# A minibinder on the helices of a peroxiredoxin

The target was a thioredoxin-dependent peroxiredoxin from Alphaproteobacteria, one of a family of peroxide-reducing enzymes.

Target sequence: MDLARTLETLRDRHMAALDDFARQAFEEELGRLRMLRLTEESLGVGDILPDFELADSAGRTWHSMELLDSGPLVLAFFRGGWCPYCEITMAALNDARARIEALGATTVGVSPELPEHLRATVKSRGLAYPLLSDPKNAYARLCGVAYELSPDHVRIHRDRKRSLPAMHGDSTWRLPVPAVYVVEPSGRVVFAFADVDPARWPDPKDLLDALRRLAR

Starting minibinder, 69 residues: SDPIIDILVDLAQAGAISEFMAALRAFLEYIPPEELDEAERLAREVAERNDEESRQRLRDYLDRLFESR

Predicted starting complex, target first:
């Protein structure tokens, strides 16, 4: 898949379908997050990945230290199954999963949604990697990749009957930005991508290239 | 040409059926299960045959799906 072209085409379609208020709110939110330089202080290359202990869609707990003991880790942050950009990027990562595994790495996705919502996504999309539930975006915040929605953006979700608190099981209005990491067994990050624009995501080839460099 | 339909046909040609289905769901927001199943069948036919006839059948079907939106 030409992932960048597909995501840009999706954004053009969705922005064209929005009313003026929603379009302006999305543009203002993106500009605000860029002015705050959110991703400049996020988890980056050379940093040690913070430990996690998170439940998957089936309620099984996954420990970052145990995953790293078995090999490198590919860790992706997703907004949720409701997000059409995540629909595409979850599938792109799923199609790369077998090649990632052949390089000795484990693939894991993280989302603030409750396990029941993650279970629906994993089943309906046929995902072959686990999605882990991150309550209150606590882990995404620790990695510096979570933000709080502006009041206008909260109103847009409410007007669309899309309750993030209900899907997350908490009273916050937080989301992760698109973020993907490749982590070596020592816990050190060797590839980092984070961007405030939901239509931005790394080509899976870049993840594979980072893993190949580790295998040497 | 319609860039959405071009993307979907290119995915089917590449045999990337899971990516095709994900993109189709993302672009349409809602699609009835029977329409989703027919789109998958036509995309798999393109992946298998990789000829102009199968591509045109998929394109014609996708044109109808996106026209009704």
């Amino acid at each position: 898949m030409d992932l960048a072209r597909t995501l840009e085409t999706l954004r053009d379609r969705h922005m064209a379908a929005l009313d003026d208020f929603a379009r302006q709110a999305f543009e203002e939110e993106l500009g605000r997050l860029r002015m705050l330089r959110l991703t400049e202080e996020s988890l980056g290359v050379g940093d040690i990945l913070p430990d996690f202990e998170l439940a998957d869609s089936a309620g099984r707990t996954w420990h970052s230290m145990e995953l790293l003991d078995s090999g490198p880790l590919v860790l992706a942050f997703f907004r949720g199954g409701w997000c059409p950009y995540c629909e595409i990027t979850m599938a792109a990562l799923n199609d790369a999963r077998a090649r990632i595994e052949a390089l000795g790495a484990t693939t894991v996705g993280v989302s603030p949604e409750l396990p029941e919502h993650l279970r629906a996504t994993v089943k309906s999309r046929g995902l072959a990697y686990p999605l882990l539930s991150d309550p209150k975006n606590a882990y995404a915040r620790l990695c510096g990749v979570a933000y709080e929605l502006s009041p206008d953006h909260v109103r847009i979700h409410r007007d669309r009957k899309r309750s993030l608190p209900a899907m997350h099981g908490d009273s916050t209005w937080r989301l992760p930005v698109p973020a993907v990491y490749v982590v070596e067994p020592s816990g050190r990050v060797v590839f980092a991508f984070a961007d405030v624009d939901p239509a931005r995501w790394p080509d899976p080839k870049d993840l594979l290239d980072a893993l190949r460099r580790l295998a040497r | 040409s319609d860039p959405i339909i071009d993307i979907l046909v290119d995915l089917a040609q590449a045999g990337a059926i899971s990516e095709f289905m994900a993109a189709l769901r993302a672009f349409l927001e809602y699609i009835p299960p029977e329409e989703l199943d027919e789109a998958e069948r036509l995309a798999r036919e393109v992946a298998e045959r990789n000829d102009e006839e199968s591509r045109q059948r998929l394109r014609d079907y996708l044109d109808r799906l996106f026209e009704s939106r």

The site spanned two largely helical stretches of the target. The N-terminal one presented M1, R5, T6, T9, L10 and R13, and the other presented P84, E87, I88 and D95, with R125 nearby. The binder's first helix lay along the N-terminal stretch, while its second helix touched both. All structures and binding effects described here were computed predictions, not measurements. Each candidate was made from the working design, the best one so far, and compared with it.

## The binder's helices around T6, E87 and D95

The first candidate combined I7E and F66L. Binder I7 had rested against the target's R5, T6 and T9, and F66, in the fourth helix, against the target's R13. Introducing the pair decreased predicted affinity. No reliable bound arrangement emerged. A charge at a packed nonpolar position may have been costly, but its effect could not be separated from that of F66L.

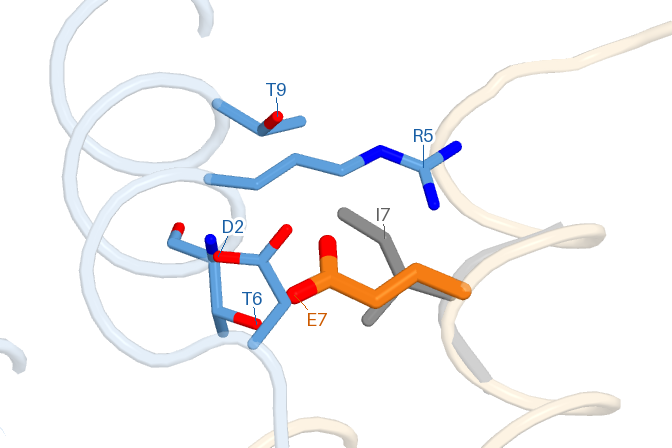
I7E overlaid on the earlier pose near target D2, R5, T6 and T9, with the old side chain gray, the new one orange and target residues blue. Only one of the repeated predictions is pictured each time, with dashes for its possible hydrogen bonds; the discussion ignores those that don't recur across predictions.

E19D and R25K both kept their charges in the second helix. Binder E19 had touched target M1 and the similarly charged D95, while R25 had formed a salt bridge with target E87 and lain against R125. Compared with the working design, the pair produced much looser predicted binding. The complex could not be modelled with confidence, suggesting that length or shape mattered beyond charge at one or both positions.

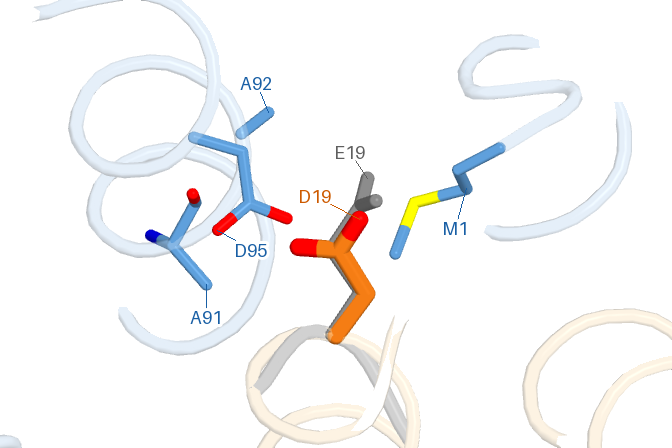
E19D overlaid on the earlier pose near target M1, A91, A92 and D95.

I7F put a ring beside the target's R5, T6 and T9, and E19N put a short amide where glutamate had met target M1 and D95. The takeaway was that predicted binding deteriorated sharply. The binder's placement became uncertain. Removing the negative charge near target D95 was evidently not enough in this combination.

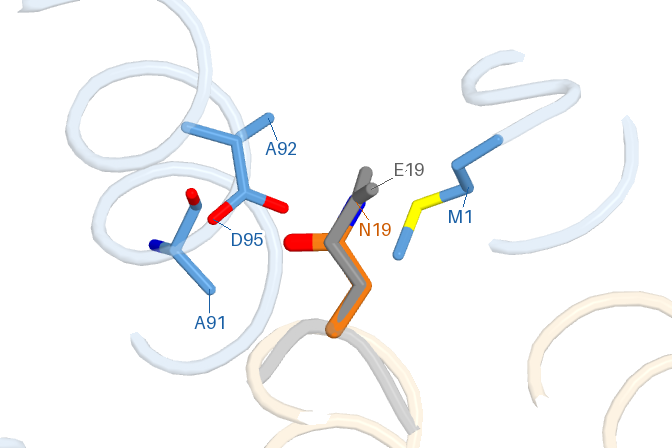
E19N overlaid on the earlier pose near target M1, A91, A92 and D95.

A22G removed a methyl group that had touched target E87, and F66E replaced the ring against target R13 with an acid. The variant's computed affinity came out far behind the working design's. It had no dependable pose. Glycine may have loosened the second helix, and glutamate may have disturbed nonpolar packing around the fourth.

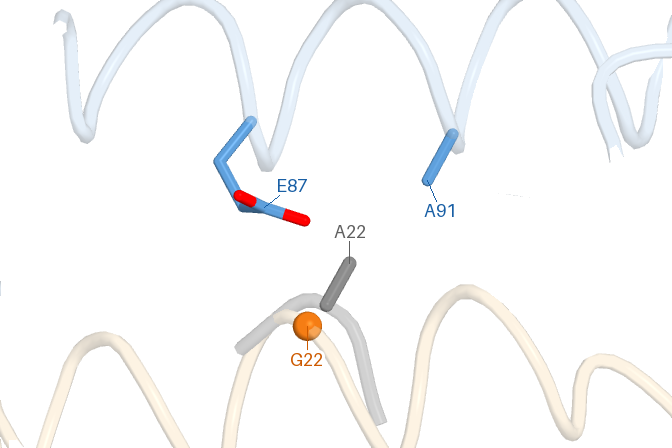
A22G overlaid on the earlier pose near target E87 and A91.

I7F was next paired with E19Q, again changing the residues that faced the target's R5, T6 and T9 and its M1 and D95. Relative to the working design, the pair seemed to disfavor complex formation in the prediction. The pose was again unresolved. The setback was smaller than with I7F and E19N, suggesting that the longer amide suited position 19 better.

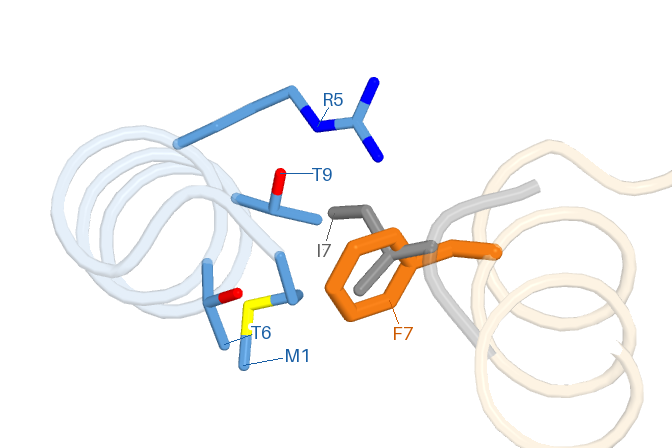
I7F with target M1, R5, T6 and T9.

## A binder loop and the contacts at R13 and D95

N50G changed a binder loop residue that had no lasting contact with the target. It was evaluated for its predicted effect on binding, and the call was favorable. G50 also stayed off the target, but binder E29 now met target P84 and binder Y30 met target L10 and R13. Target R13 lost its contact with binder F66 and a backbone hydrogen bond with binder F27. Glycine may have eased the loop's geometry, though no local contact explained the gain. N50G was carried forward.

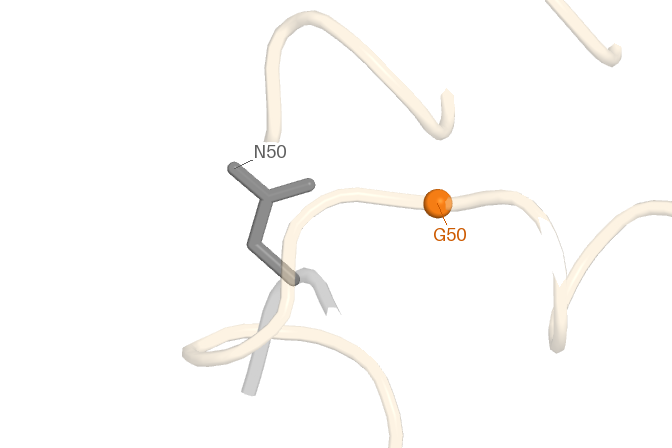
N50G, with the old binder overlaid on the new pose and no target residue close enough to draw.

I4W enlarged a first-helix residue that had touched target R13, and E19H replaced the acid beside target M1 and D95. Introducing them lowered the binder's predicted affinity. The pose shifted: W4 met target T9 and R13, while H19 touched target L3 and T6, hydrogen bonding to T6 and making a backbone hydrogen bond with D95. Binder S18 also engaged, but binder P3, R25 and A26 lost packing against target T9, E87 and P84, respectively. The new contacts apparently did not repay the displacement.

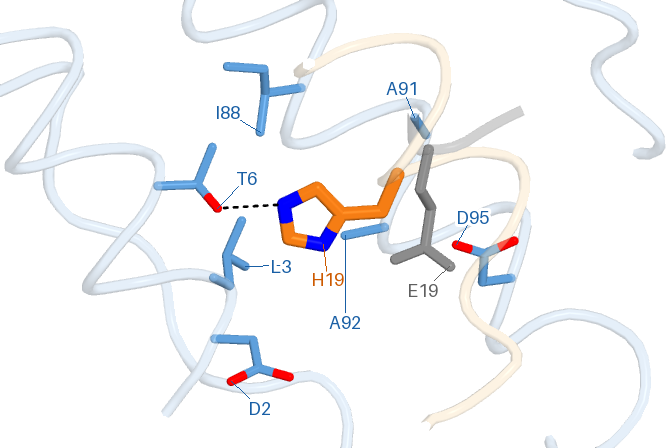
E19H with target L3, T6, I88, A91, A92 and D95.

I4A and E19Q changed the same two residues, trimming the isoleucine against target R13 and neutralizing the glutamate by target M1 and D95. Compared with the working design, they produced tighter modelled binding. A4 still touched R13, Q19 hydrogen bonded to D95 and the backbone of M1, and binder F27 gained packing against target T6 and R13. Exchanging repulsion for a hydrogen bond plausibly helped, although neither substitution was tested alone. Both joined N50G in the working design.

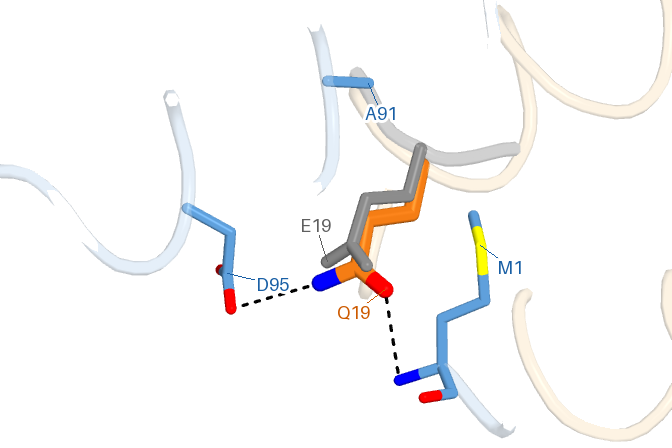
E19Q with target M1, A91 and D95.

## The second helix and the loop beyond it

A22S added a hydroxyl next to target E87, and Y30D replaced a loop tyrosine that had lain across target L10, R13, H14, A17 and P84. The takeaway was a deterioration in predicted binding. S22 still touched E87, but D30 made no stable contact, and binder A4, F27 and E29 each lost some packing. Losing the broad aromatic surface was a likely cause, though the serine may have contributed.

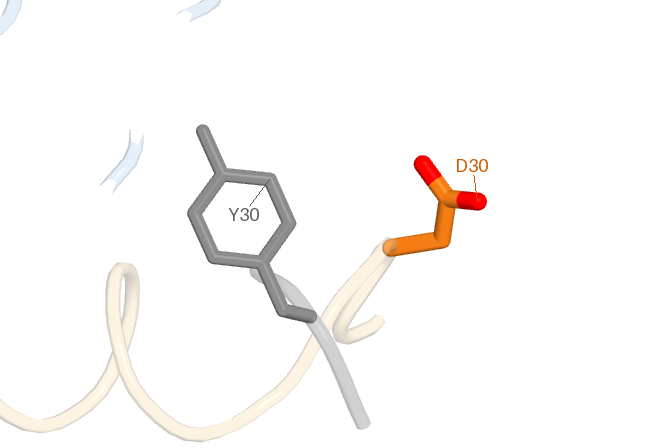
Y30D, with the old binder overlaid on the new pose and no target residue close enough to draw.

Q19M alone replaced the amide that had hydrogen bonded to target M1 and D95. Its predicted affinity came out about even with the working design's. M19 settled against target L3, T6, A91 and A92 and made a backbone hydrogen bond with D95, while binder S18 engaged target A91, N94 and D95. Binder A4, R25 and A26 each gave up a contact, so gains and losses appeared to cancel. The working design kept Q19.

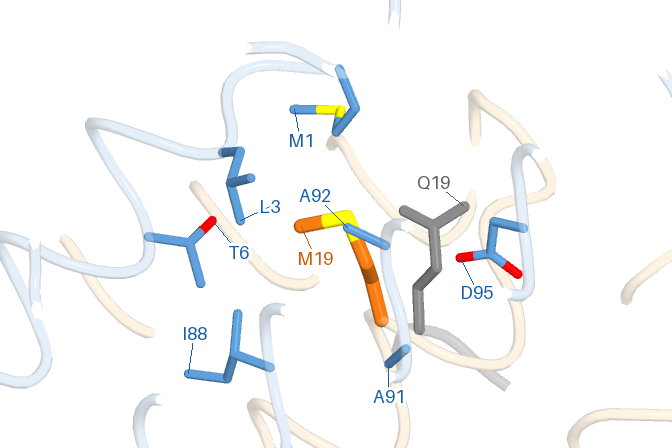
Q19M with target M1, L3, T6, I88, A91, A92 and D95.

A22Y placed a large ring where alanine had met target E87. It came with E29K, which reversed the charge of a loop residue that had touched target P84 and formed a salt bridge with target R160. The pair seemed to strongly disfavor formation of the modelled complex. No trustworthy pose was found. Crowding at position 22 and repulsion from R160 were both plausible causes.

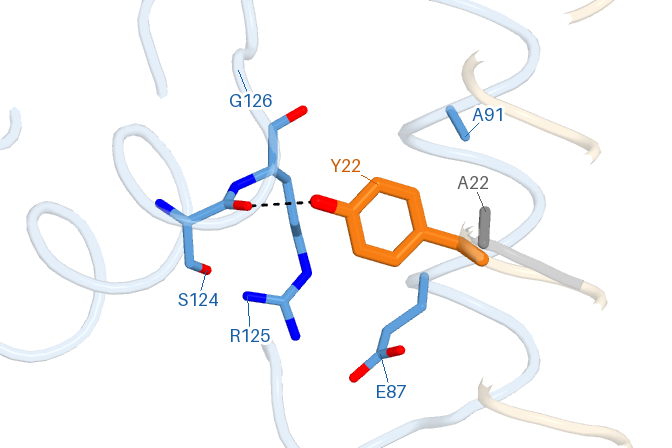
A22Y with target E87, A91, S124, R125 and G126.

A4F and I31M altered two binder residues near target R13, which A4 had touched and the loop residue I31 had only grazed. Their predicted effect on binding was judged unfavorable. F4 spread over target T9, L10 and R13, and M31 made no lasting contact. Although binder R25 and P32 gained contacts, I7, A22 and A26 lost theirs with target R5, E87 and L10, respectively. As with tryptophan, a ring at position 4 may have unsettled packing elsewhere.

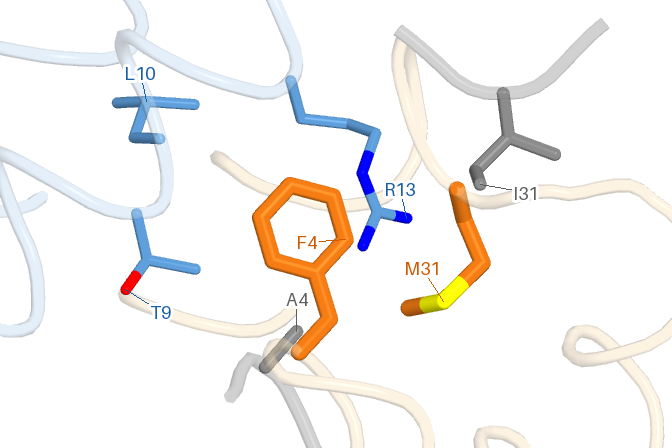
A4F and I31M with target T9, L10 and R13.

R25K was then tried alone, at the arginine that had packed against target E87 and formed a salt bridge with it. Introducing lysine decreased predicted affinity. K25 kept the salt bridge but lay against the target's positive R125. Farther along, binder Q19 lost its hold on target M1 and its packing against D95, while binder S18 gained contacts. Charge alone apparently did not preserve the seating of the helix.

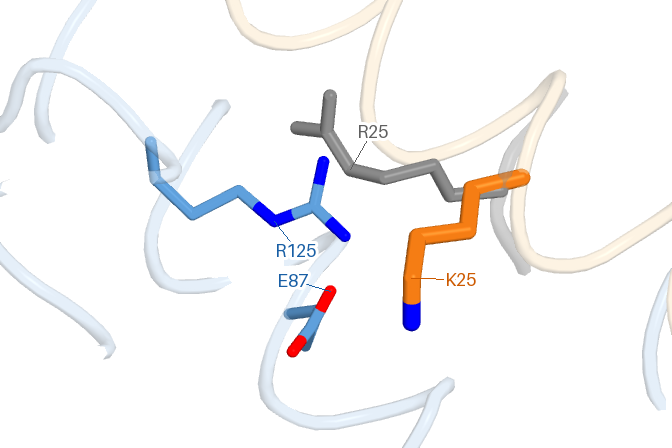
R25K with target E87 and R125.

Q19M returned together with P32T. Binder Q19 had hydrogen bonded to target M1 and D95, whereas the loop residue P32 had no persistent target contact. Compared with the working design, the pair produced tighter predicted binding. M19 nestled against target L3, A91 and A92, and binder S18 touched A91 and hydrogen bonded to N94 and D95, while binder L11, R25 and A26 each shed a contact. Since Q19M alone had been neutral, P32T appeared to make the difference in this background. T32 stayed off the target, so it may have acted by freeing the loop's backbone. Both substitutions were carried forward.

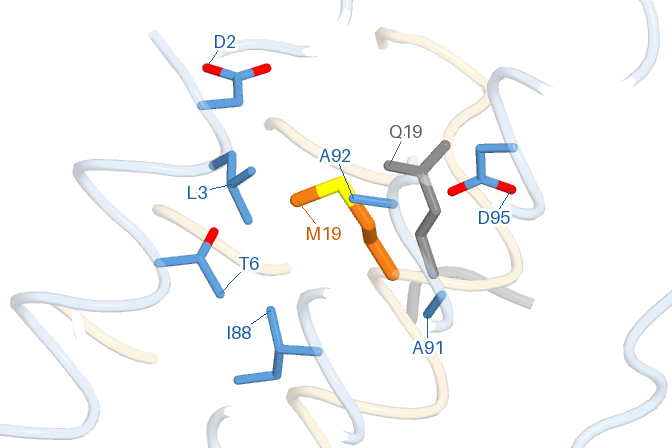
Q19M with target D2, L3, T6, I88, A91, A92 and D95.

## The target's N-terminal helix and the rim at N94

D2E lengthened the binder aspartate that had formed a salt bridge with target R13, and I7Q put a polar group where isoleucine had covered target R5, T6 and T9. The takeaway was that predicted binding deteriorated greatly. E2 only brushed R13, and Q7 retained only R5. Binder F27 lost its packing and backbone hydrogen bond with R13, both present in the working design, and binder Y30 moved in. Either substitution could have weakened the grip on this helix.

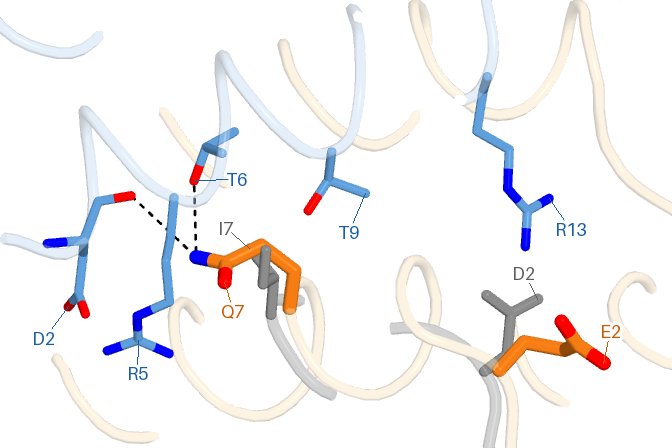
Binder I7Q and D2E with target D2, R5, T6, T9 and R13.

I17Y enlarged a second-helix residue that had only skimmed target D95. Its computed affinity came out far behind the working design's. Y17 likewise made little contact, so the local picture did not explain the drop. Binder F27 again let go of target R13, while binder Y30 met target L10, R13 and H14. The tyrosine may have acted indirectly, through the binder's own packing.

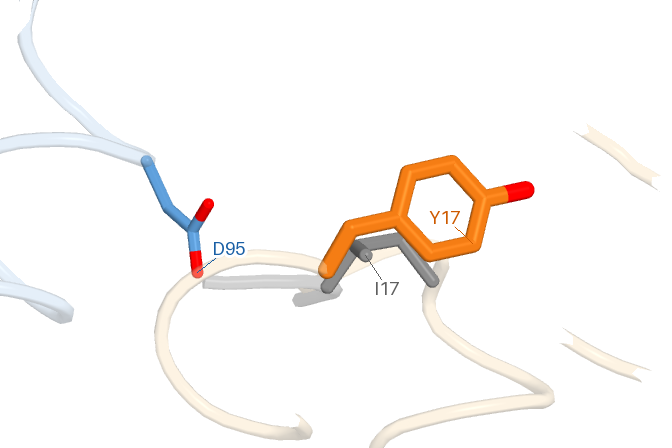
I17Y with target D95.

I17S changed that same marginal residue, and S18D replaced the serine that had touched target A91 and hydrogen bonded to N94 and D95. Relative to the working design, they were predicted to disfavor complex formation strongly. S17 left the target, D18 hardly reached A91 and N94, and binder M19 lost target L3 and its backbone hydrogen bond with D95. Some earlier contacts returned without compensating. An acid beside D95 probably hurt, though losing I17 may also have mattered.

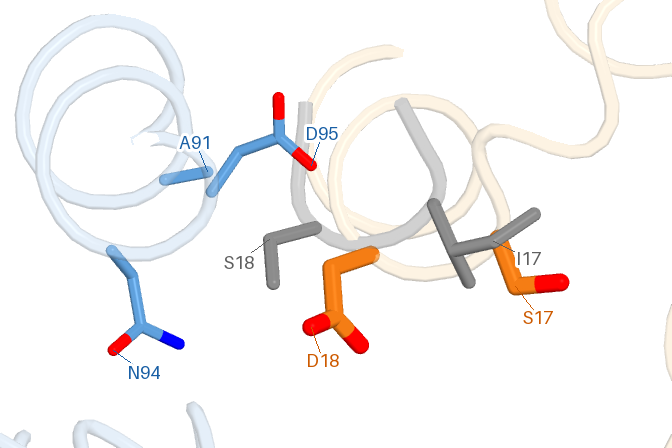
S18D and I17S with target A91, N94 and D95.

I7L changed the branching of the side chain against target R5, T6 and T9, and R25W replaced the arginine lying against target R125. When their predicted effect on binding was evaluated, the call was strongly unfavorable. L7 kept the same partners and W25 covered target P84, E87 and R125, but binder F27 again gave way to Y30 at target R13. That rearrangement may have outweighed any relief of charge repulsion, and neither substitution could be singled out.

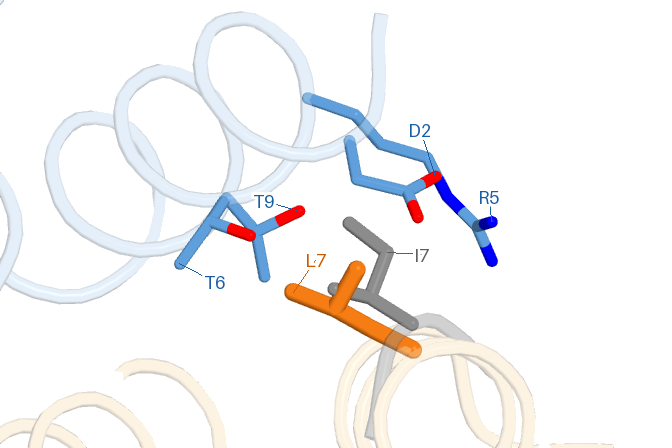
I7L with target D2, R5, T6 and T9.

## The interface as a whole

The best design carried I4A, E19M (by way of glutamine), P32T and N50G. It was predicted to bind far better than the starting design, and its interface was modelled with confidence.

Final sequence: SDPAIDILVDLAQAGAISMFMAALRAFLEYITPEELDEAERLAREVAERGDEESRQRLRDYLDRLFESR

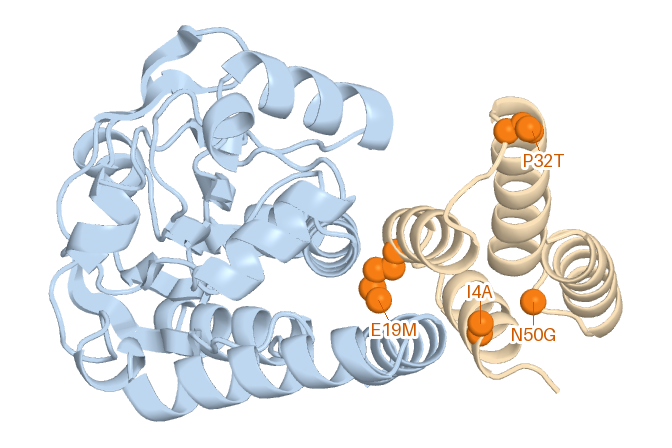
The whole final complex, with the target pale blue, the binder pale orange and the side chains that differ from the start as orange spheres.

Along the target's N-terminal helix, the predictions favored nonpolar packing flanked by salt bridges. Binder I7 covered target R5, T6 and T9, binder F27 covered target T9, L10 and R13, and the binder's D2 and D10 paired with R13 and R5. Alanine sufficed at binder position 4.

Around target A91 to D95, they favored a small hydrogen-bonding serine at binder position 18 and a long, uncharged side chain at 19, either glutamine or methionine, with methionine alongside T32 faring best. They also favored keeping the binder's I17, a small A22 against target E87 and I88, and arginine over lysine at 25. The loop residues G50 and T32 appeared to help without steady contact with the target.

The predictions argued against candidates with rings at binder positions 4, 7, 17, 22 or 25, polar residues at 7, or acids at 18, 30 or 66, although most of these were tested only in pairs. Extra local contact repeatedly failed to improve predicted binding when established contacts elsewhere were lost.